# Side-chain changes in a minibinder directed at TsaE

A phenylalanine in a surface loop of the tRNA threonylcarbamoyladenosine biosynthesis protein TsaE, from the Terrabacteria group, was the most distinctive residue of the site studied here. Beside it lay a short strand and a helical segment rich in leucines and acidic residues. A helical minibinder of 64 residues was modelled against this surface. Every structure and outcome described here was computed, and nothing was measured experimentally.

Target sequence: MDGAGGRRADRRRGAGRGRGGGRPHHARAAGRRGEPLTIRTHNEAETLRVGRVLGSRLRTGDLVALTGELGTGKTVLARGIAAGAGAGGYMASPTFTLVREYSGPVPIYHVDLFRLDPSEAADLGLEEVLERGITVIEWAEKAPFLLRPPMLRVTMLFADGPDERVLHLEAAGEGPAAAVTALAVVGVETD

Starting binder sequence: SRKRRVVRLVNEFSKLLRGVDVDKYADEIFEAFLDYLRSNGVDTSGVEKEKFMYLFSLARVVNR

Predicted starting complex, target first:
Amino acid sequence: MDGAGGRRADRRRGAGRGRGGGRPHHARAAGRRGEPLTIRTHNEAETLRVGRVLGSRLRTGDLVALTGELGTGKTVLARGIAAGAGAGGYMASPTFTLVREYSGPVPIYHVDLFRLDPSEAADLGLEEVLERGITVIEWAEKAPFLLRPPMLRVTMLFADGPDERVLHLEAAGEGPAAAVTALAVVGVETD
Amino acid sequence: SRKRRVVRLVNEFSKLLRGVDVDKYADEIFEAFLDYLRSNGVDTSGVEKEKFMYLFSLARVVNR
Repeated sequence: MDGAGGRRADRRRGAGRGRGGGRPHHARAAGRRGEPLTIRTHNEAETLRVGRVLGSRLRTGDLVALTGELGTGKTVLARGIAAGAGAGGYMASPTFTLVREYSGPVPIYHVDLFRLDPSEAADLGLEEVLERGITVIEWAEKAPFLLRPPMLRVTMLFADGPDERVLHLEAAGEGPAAAVTALAVVGVETD
Repeated sequence: SRKRRVVRLVNEFSKLLRGVDVDKYADEIFEAFLDYLRSNGVDTSGVEKEKFMYLFSLARVVNR
């Protein structure tokens, strides 16, 4: 259910048929959607490691939608994802940290929507970037028109300990599903 | 609206400054953008550097 976001993407990506499964195929297998996963991290290093595992399975066209309250570690996770996807350890200056492009095997975009009106993102054509590489978006709920498969949605929550976090992961599409599966297999603590 | 006109002008402005080292020349770029707005008859009051640089950086990625 995400009514508004789907409508914004329809002309540019065939919203009514935006699913890879718009073609009749065996593509309806549950693995393409991925099973939901909930995990707990106990510190920033673990959150970074989770990101690296997730990023290692992502591919051109994959979107990572990060949601959660300020301070839950979305930026740490995004950096891990970029590193796992092959960013060469490159970090742009903290000046203008809200939009970053990393070099690597495929382009990796890290976008923070905290200060951006959804209409500004649309007017600048941010949707066109999503097909060029791997895009990680913080505060993704602010721009639901960008949220379309293949997509990994991660919801980050504070937990009991001051450095502990709970991450809820939902995947649609091959890369995102493979990323969640890889995380489950590698033995990162799950909740 | 004025906000939307400013965003459009950010997009146009970004195309004029391809290849510029944004981190090194951020202050100069912002001042040039304010001049660009004035030359287009747009009131620059309330235009903040941080917001501009965010929009500008995004526009450069999109228009690459």

In the starting model, the binder's third helix ran across the site, with M53 against the target's F96 and with Y54, L55, L58, V61 and V62 along a largely nonpolar surface that included L98, V99, Y109 and L124. Its first helix met the target's D117, E120, D123 and L124, and its second reached the loop around S93 and F96. Throughout, residues numbered up to 64 are the binder's and higher numbers are the target's. Each trial was compared with the parent, meaning the best design up to that point.

## 1. N11E/E50A

The paired change N11E/E50A ranked lower than the starting design. N11, in the first helix, had rested against the target's L124, and E50, in the third, had formed a salt bridge with R115. The variant could not be placed on the target with confidence. A new charge beside a leucine and the removal of an ion pair were both plausible costs, but the trial could not separate them.

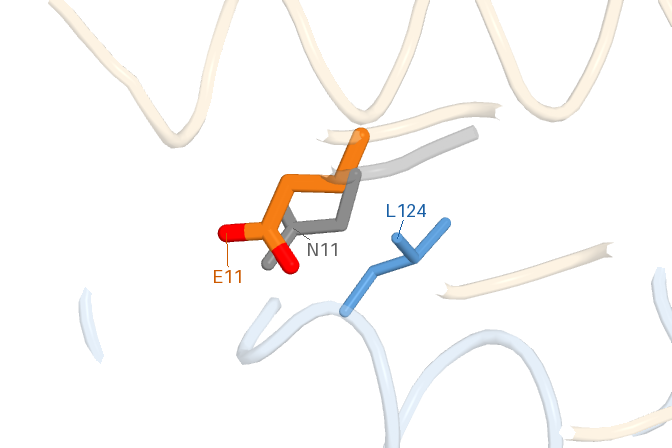
N11E beside the target's L124, with the old side chain in gray, the new one in orange and target residues in blue. These views use one predicted model apiece and draw its polar contacts as dashes; the text goes by what most predictions agree on, which may be fewer bonds.

## 2. L58V

With L58V, the modelled interface improved. Leucine at this third-helix position had contacted the target's V99 and L124; valine kept both and added L98. Elsewhere, V7 reached D123, and D23 met P94 and hydrogen-bonded to the backbone of T95, while V22 left F96 and both V61 and V62 left V129. The shorter side chain may have let the helix settle more comfortably into the nonpolar patch. This variant became the parent.

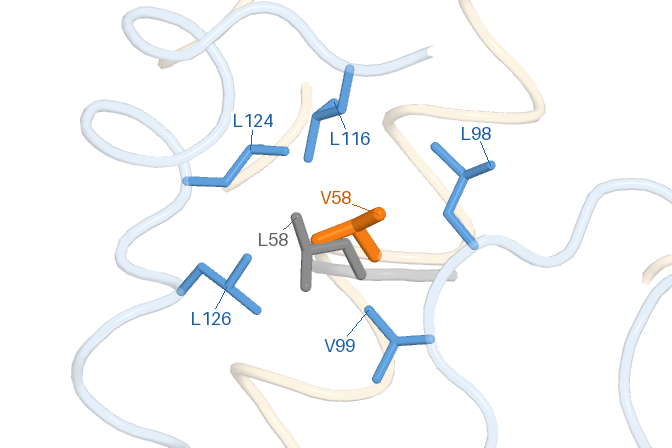
L58V among the target's L98, V99, L116, L124 and L126.

## 3. S57F

S57F produced a predicted loss. The serine, in the third helix, had hydrogen-bonded to the backbone of the target's F96. Phenylalanine instead lay against V99, E101 and Y109, and the binder shifted on the target. K3 and K51 came to rest on E120 and Y54 on V99, but the R4 salt bridge to D123 broke, V7 left D123 and D23 left P94. The ring apparently found room only at the expense of other contacts.

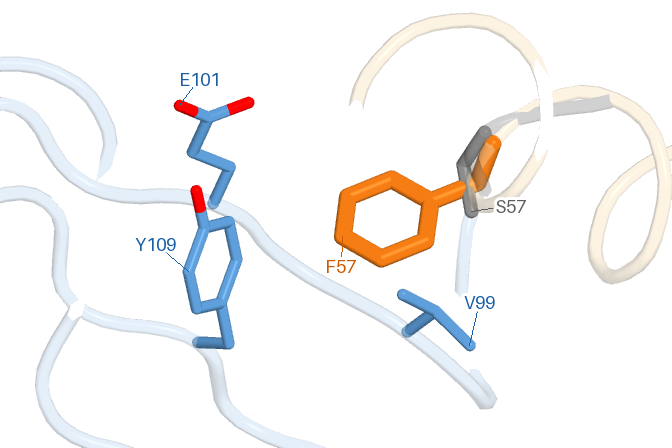
S57F with the target's V99, E101 and Y109, the old binder superimposed on the new pose.

## 4. V22K

Predicted binding was greatly reduced by V22K. The valine, in the second helix, had touched the target's P94, and with lysine no reliable binding arrangement emerged. A long, charged side chain was probably a poor partner for the proline ring, although a disturbance of the binder's own packing could not be excluded.

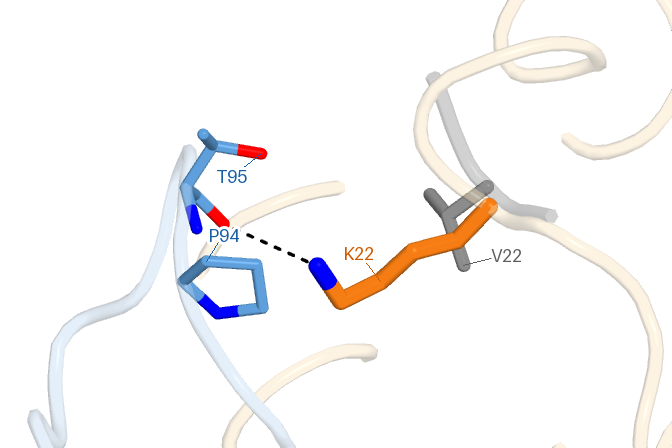
V22K near the target's P94 and T95.

## 5. K51G

The modelled interface deteriorated with K51G. Lysine in the third helix had formed a salt bridge with the target's E120, whereas glycine made no consistent contact. D23 also lost its hydrogen bond to the T95 backbone. The missing ion pair was the simplest explanation, and the poor helix propensity of glycine may have added to the cost.

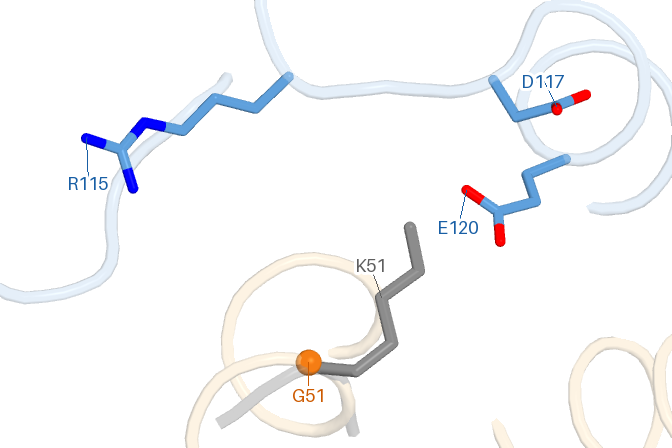
K51G with the target's R115, D117 and E120.

## 6. D23N

D23N left predicted binding essentially unchanged. The aspartate, in the second helix, had contacted the target's P94 and hydrogen-bonded to both the backbone and side chain of T95. Asparagine only grazed these residues, which suggested that the bonds contributed little. The parent was retained.

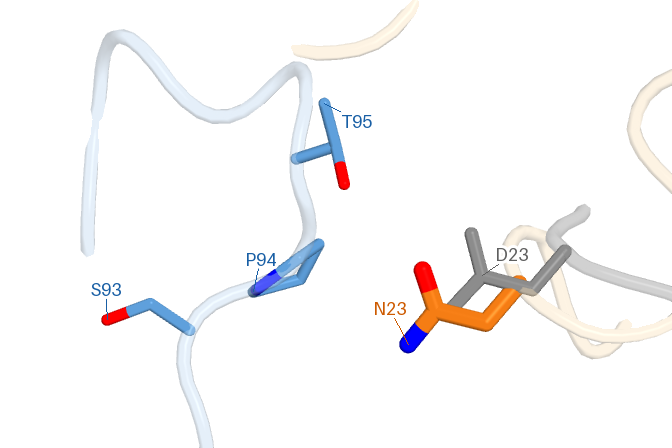
D23N beside the target's S93, P94 and T95.

## 7. L55E

L55E was predicted to be severely damaging. The leucine, in the third helix, had lain against the target's E120 and L124, and the variant had no dependable placement on the target. In the parent's geometry, glutamate would have replaced a nonpolar contact with L124 and brought negative charge close to E120. Either effect could have undermined the interface.

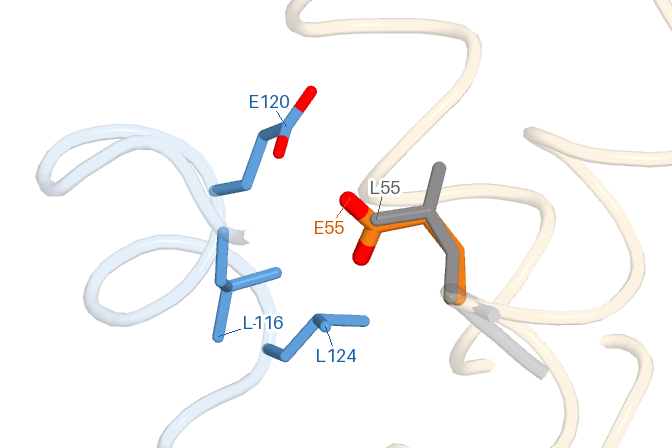
L55E with the target's L116, E120 and L124, the variant superimposed on the earlier design's pose.

## 8. D23W

D23W was predicted to be tolerated, with no clear gain. Tryptophan kept the contact with the target's P94 but gave up the hydrogen bonds to T95. S57 exchanged its bond to the F96 backbone for contact with T97, while E50 left F96 and V62 left L126. That so large a residue made so little difference suggested a position with room to spare. The change was not carried forward.

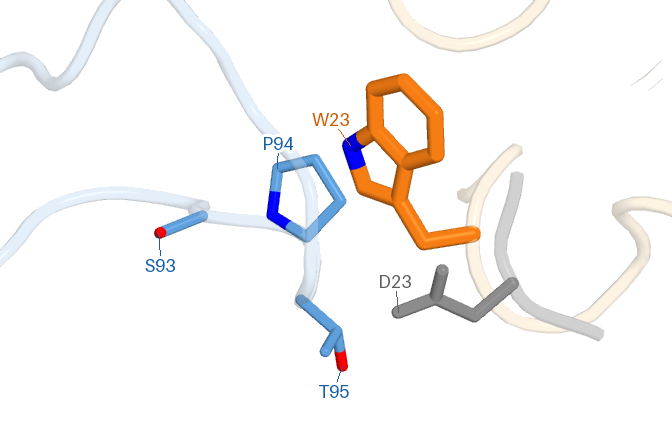
D23W beside the target's S93, P94 and T95.

## 9. R8K

The variant R8K ranked level with the parent. Both arginine and lysine at this first-helix position made only glancing contact with the target's D123, and elsewhere D23 lost a hydrogen bond to T95. The change preserved the positive charge beside an acidic residue, consistent with the neutral result, and arginine was kept.

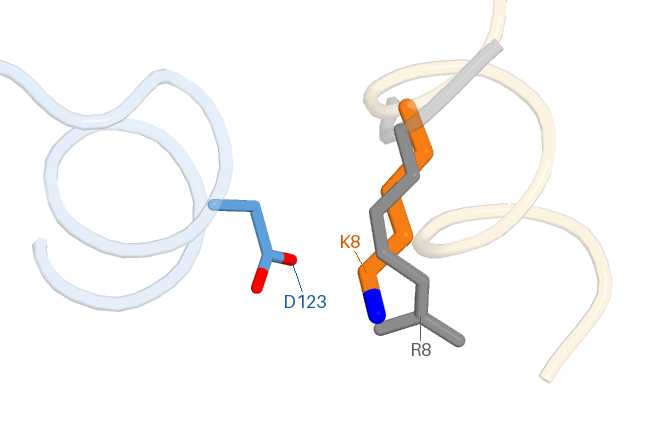
R8K near the target's D123.

## 10. K51R/Y54D

K51R/Y54D gave a large predicted gain. Both positions lay in the third helix. Arginine at 51 preserved the salt bridge to the target's E120 and added a hydrogen bond to the backbone of R115, although it brought the two positive side chains close together. Y54 had lain against F96, L98 and R115 and hydrogen-bonded to the last of these; aspartate formed a salt bridge with R115 instead.

The pair thus offered a base to the target's acid and an acid to its base, and D54 may also have eased the repulsion between the arginines. This apparently outweighed the loss of the aromatic packing, the D23 bonds to T95 and the E50 contact with F96. Neither change was tested alone, so the credit belonged to the pair, and both entered the new parent.

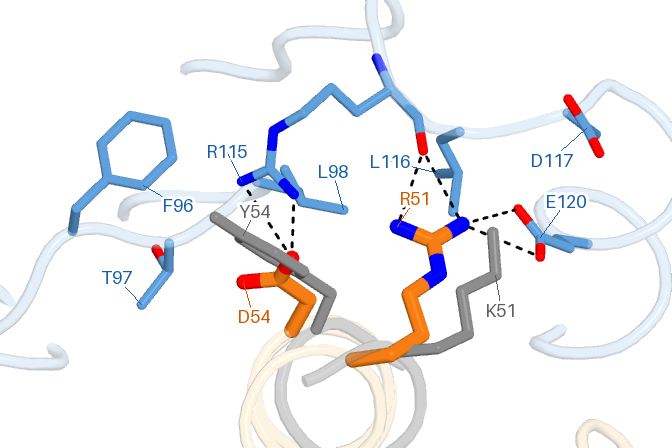
K51R/Y54D with the target's F96, T97, L98, R115, L116, D117 and E120.

## 11. S57F

On the new parent, S57F ranked lower. Serine here touched the target's T97, and phenylalanine lay against F96 instead. An aromatic pairing might have looked attractive, and these contacts did not explain the loss. Together with the third trial, however, the result suggested that a bulky ring suited this position poorly, whichever neighbours it found.

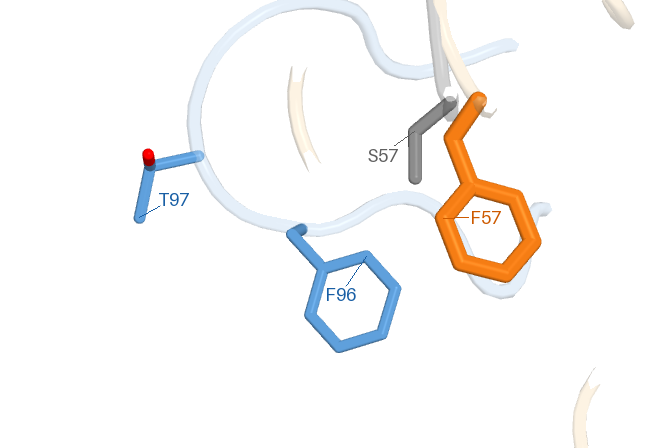
S57F with the target's F96 and T97.

## 12. V58M

With V58M, the modelled interface deteriorated sharply. Methionine retained the valine's contacts with the target's L98, V99 and L124 and extended to L116, so no lost contact accounted for the result. Valine had now outranked both leucine and methionine. The patch seemed to prefer a compact side chain, perhaps because longer ones crowded it.

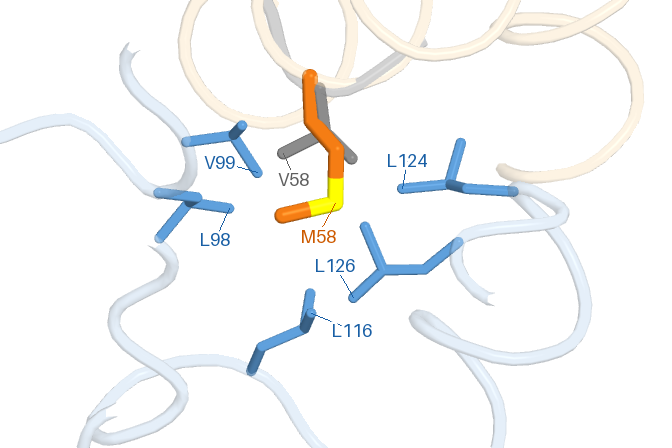
V58M among the target's L98, V99, L116, L124 and L126.

## 13. R4D

Predicted binding was reduced by R4D. The arginine, in the first helix, had touched the target's S119 and formed a salt bridge with D123. Aspartate placed a like charge near D123, presumably turning attraction into repulsion. A new contact between K3 and E120 did not compensate.

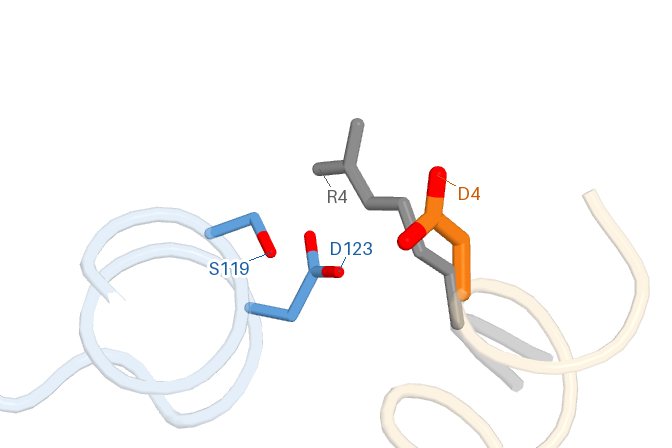
R4D beside the target's S119 and D123.

## 14. D23V/A59L

D23V/A59L caused a large predicted loss. In the second helix, D23 had only brushed the target's P94 and T95, and valine settled on P94. In the third, A59 had scarcely reached L124, and leucine pressed against it. V58 gained contact with L126, but N11 left L124 and R8 lost the packing and salt bridge it had made with D123 in this parent.

The added bulk at 59 may have displaced the first helix from the target. The earlier tolerance of position 23 pointed towards that reading, but neither change was isolated.

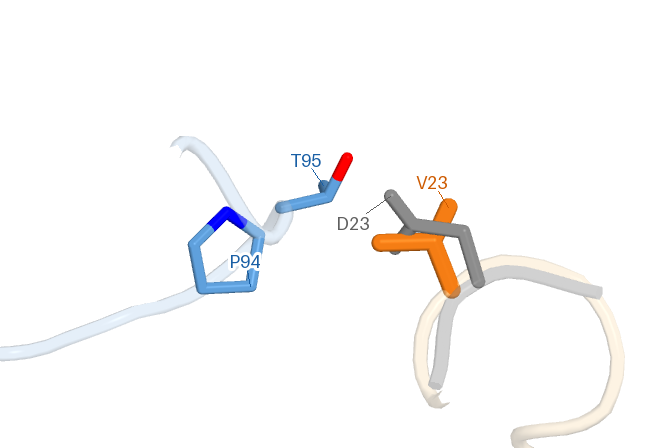
D23V beside the target's P94 and T95.

## 15. R60M

R60M was predicted to be advantageous. The arginine, in the third helix, had made no lasting contact with the target, whereas methionine lay against F96. V22 also returned to F96, and D23 hydrogen-bonded to S93 and T95. A flexible, sulfur-containing side chain is a good partner for an aromatic ring, and better coverage of this phenylalanine probably underlay the gain. The variant became the parent.

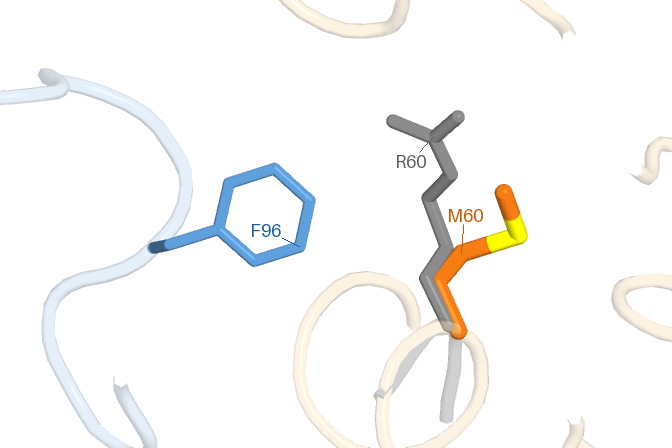
R60M against the target's F96.

## 16. R51Y

R51Y ranked below the parent. Arginine had formed a salt bridge with the target's E120 and a hydrogen bond to the backbone of R115. Tyrosine touched and hydrogen-bonded to E120 but carried no charge, and V7 and R8 both lost their hold on D123. As with glycine earlier, a neutral residue seemed unable to replace the ion pair, even though it relieved the close approach to R115's charge.

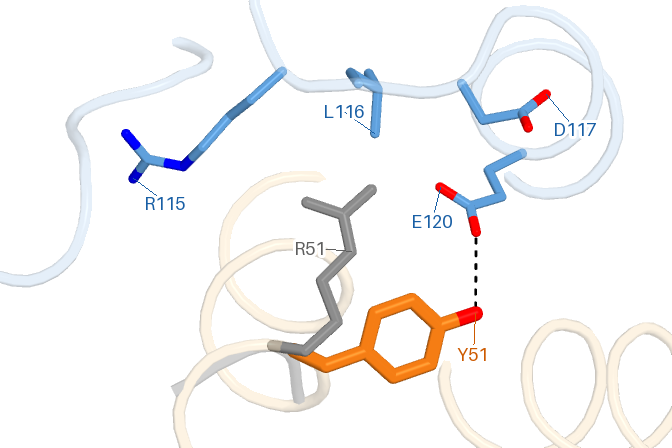
R51Y with the target's R115, L116, D117 and E120.

## 17. D23E

D23E made no appreciable difference to predicted binding. Aspartate had hydrogen-bonded to the target's S93 and T95; glutamate kept the bond to S93 and rested against P94 and T95. This loop again appeared indifferent to the exact side chain offered at 23, and the parent was retained.

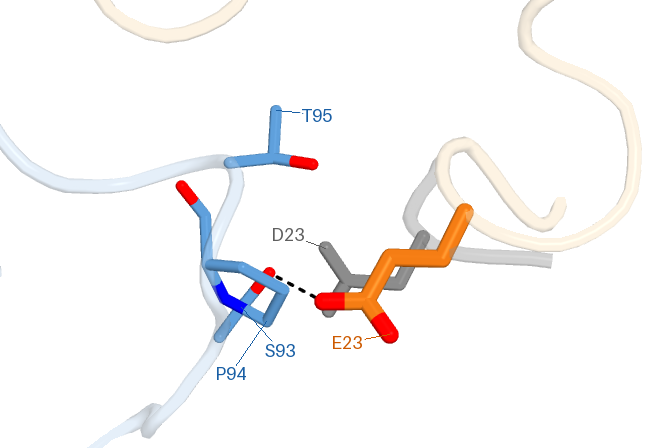
D23E beside the target's S93, P94 and T95.

## 18. V61L

V61L ranked far lower than the parent. The valine, late in the third helix, had contacted the target's F96, V99 and Y109, with its backbone hydrogen-bonded to R132. Leucine kept all but F96 and reached V129 instead. K3 gained a salt bridge to E120 and M53 met T95, but V7 left D123, L55 left L124 and R51 drew away from R115. The longer side chain may have levered the helix out of its close fit.

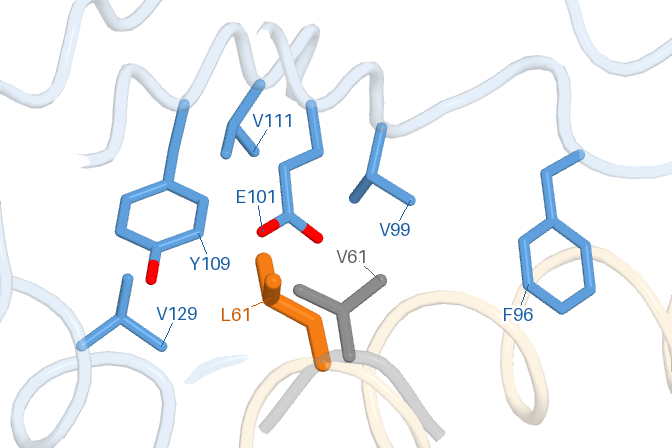
V61L among the target's F96, V99, E101, Y109, V111 and V129.

## The resulting design and the preferences of the site

The best design overall came from trial 15 and carried K51R/Y54D/L58V/R60M. It ranked far higher than the starting design, and its interface was predicted with confidence.

Final binder sequence: SRKRRVVRLVNEFSKLLRGVDVDKYADEIFEAFLDYLRSNGVDTSGVEKERFMDLFSVAMVVNR

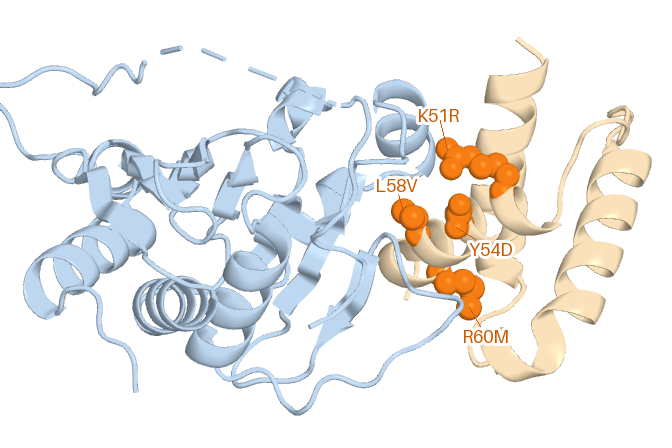
The whole final complex, with the target in pale blue, the binder in pale orange and the side chains that differ from the start as orange spheres.

The predictions favored a third helix that presented closely fitting nonpolar residues: valine at 58 against the target's L98, V99 and L124, valine at 61 against F96, V99 and Y109, and leucine at 55 against E120 and L124. Around F96 they favored methionine at 60, accompanied by valine at 22 and a small serine at 57.

At the margins, the predictions favored complementary charges: arginine at 4 for the target's D123, a basic residue at 51 for E120 and, together with R51, aspartate at 54 for R115. The final model also paired K3 with D117 and R64 with E101, and hydrogen-bonded the backbone of V61 and V62 to R132, though no trial isolated these interactions. Position 23 accepted varied side chains, and position 8 accepted either arginine or lysine.

The changes to avoid, on the computed evidence, were longer side chains at 58 or 61, phenylalanine at 57, lysine at 22, an acid at 4 or 55, and loss of the positive charge at 51. Added bulk at 59 was also suspect, although it was tried only alongside another change.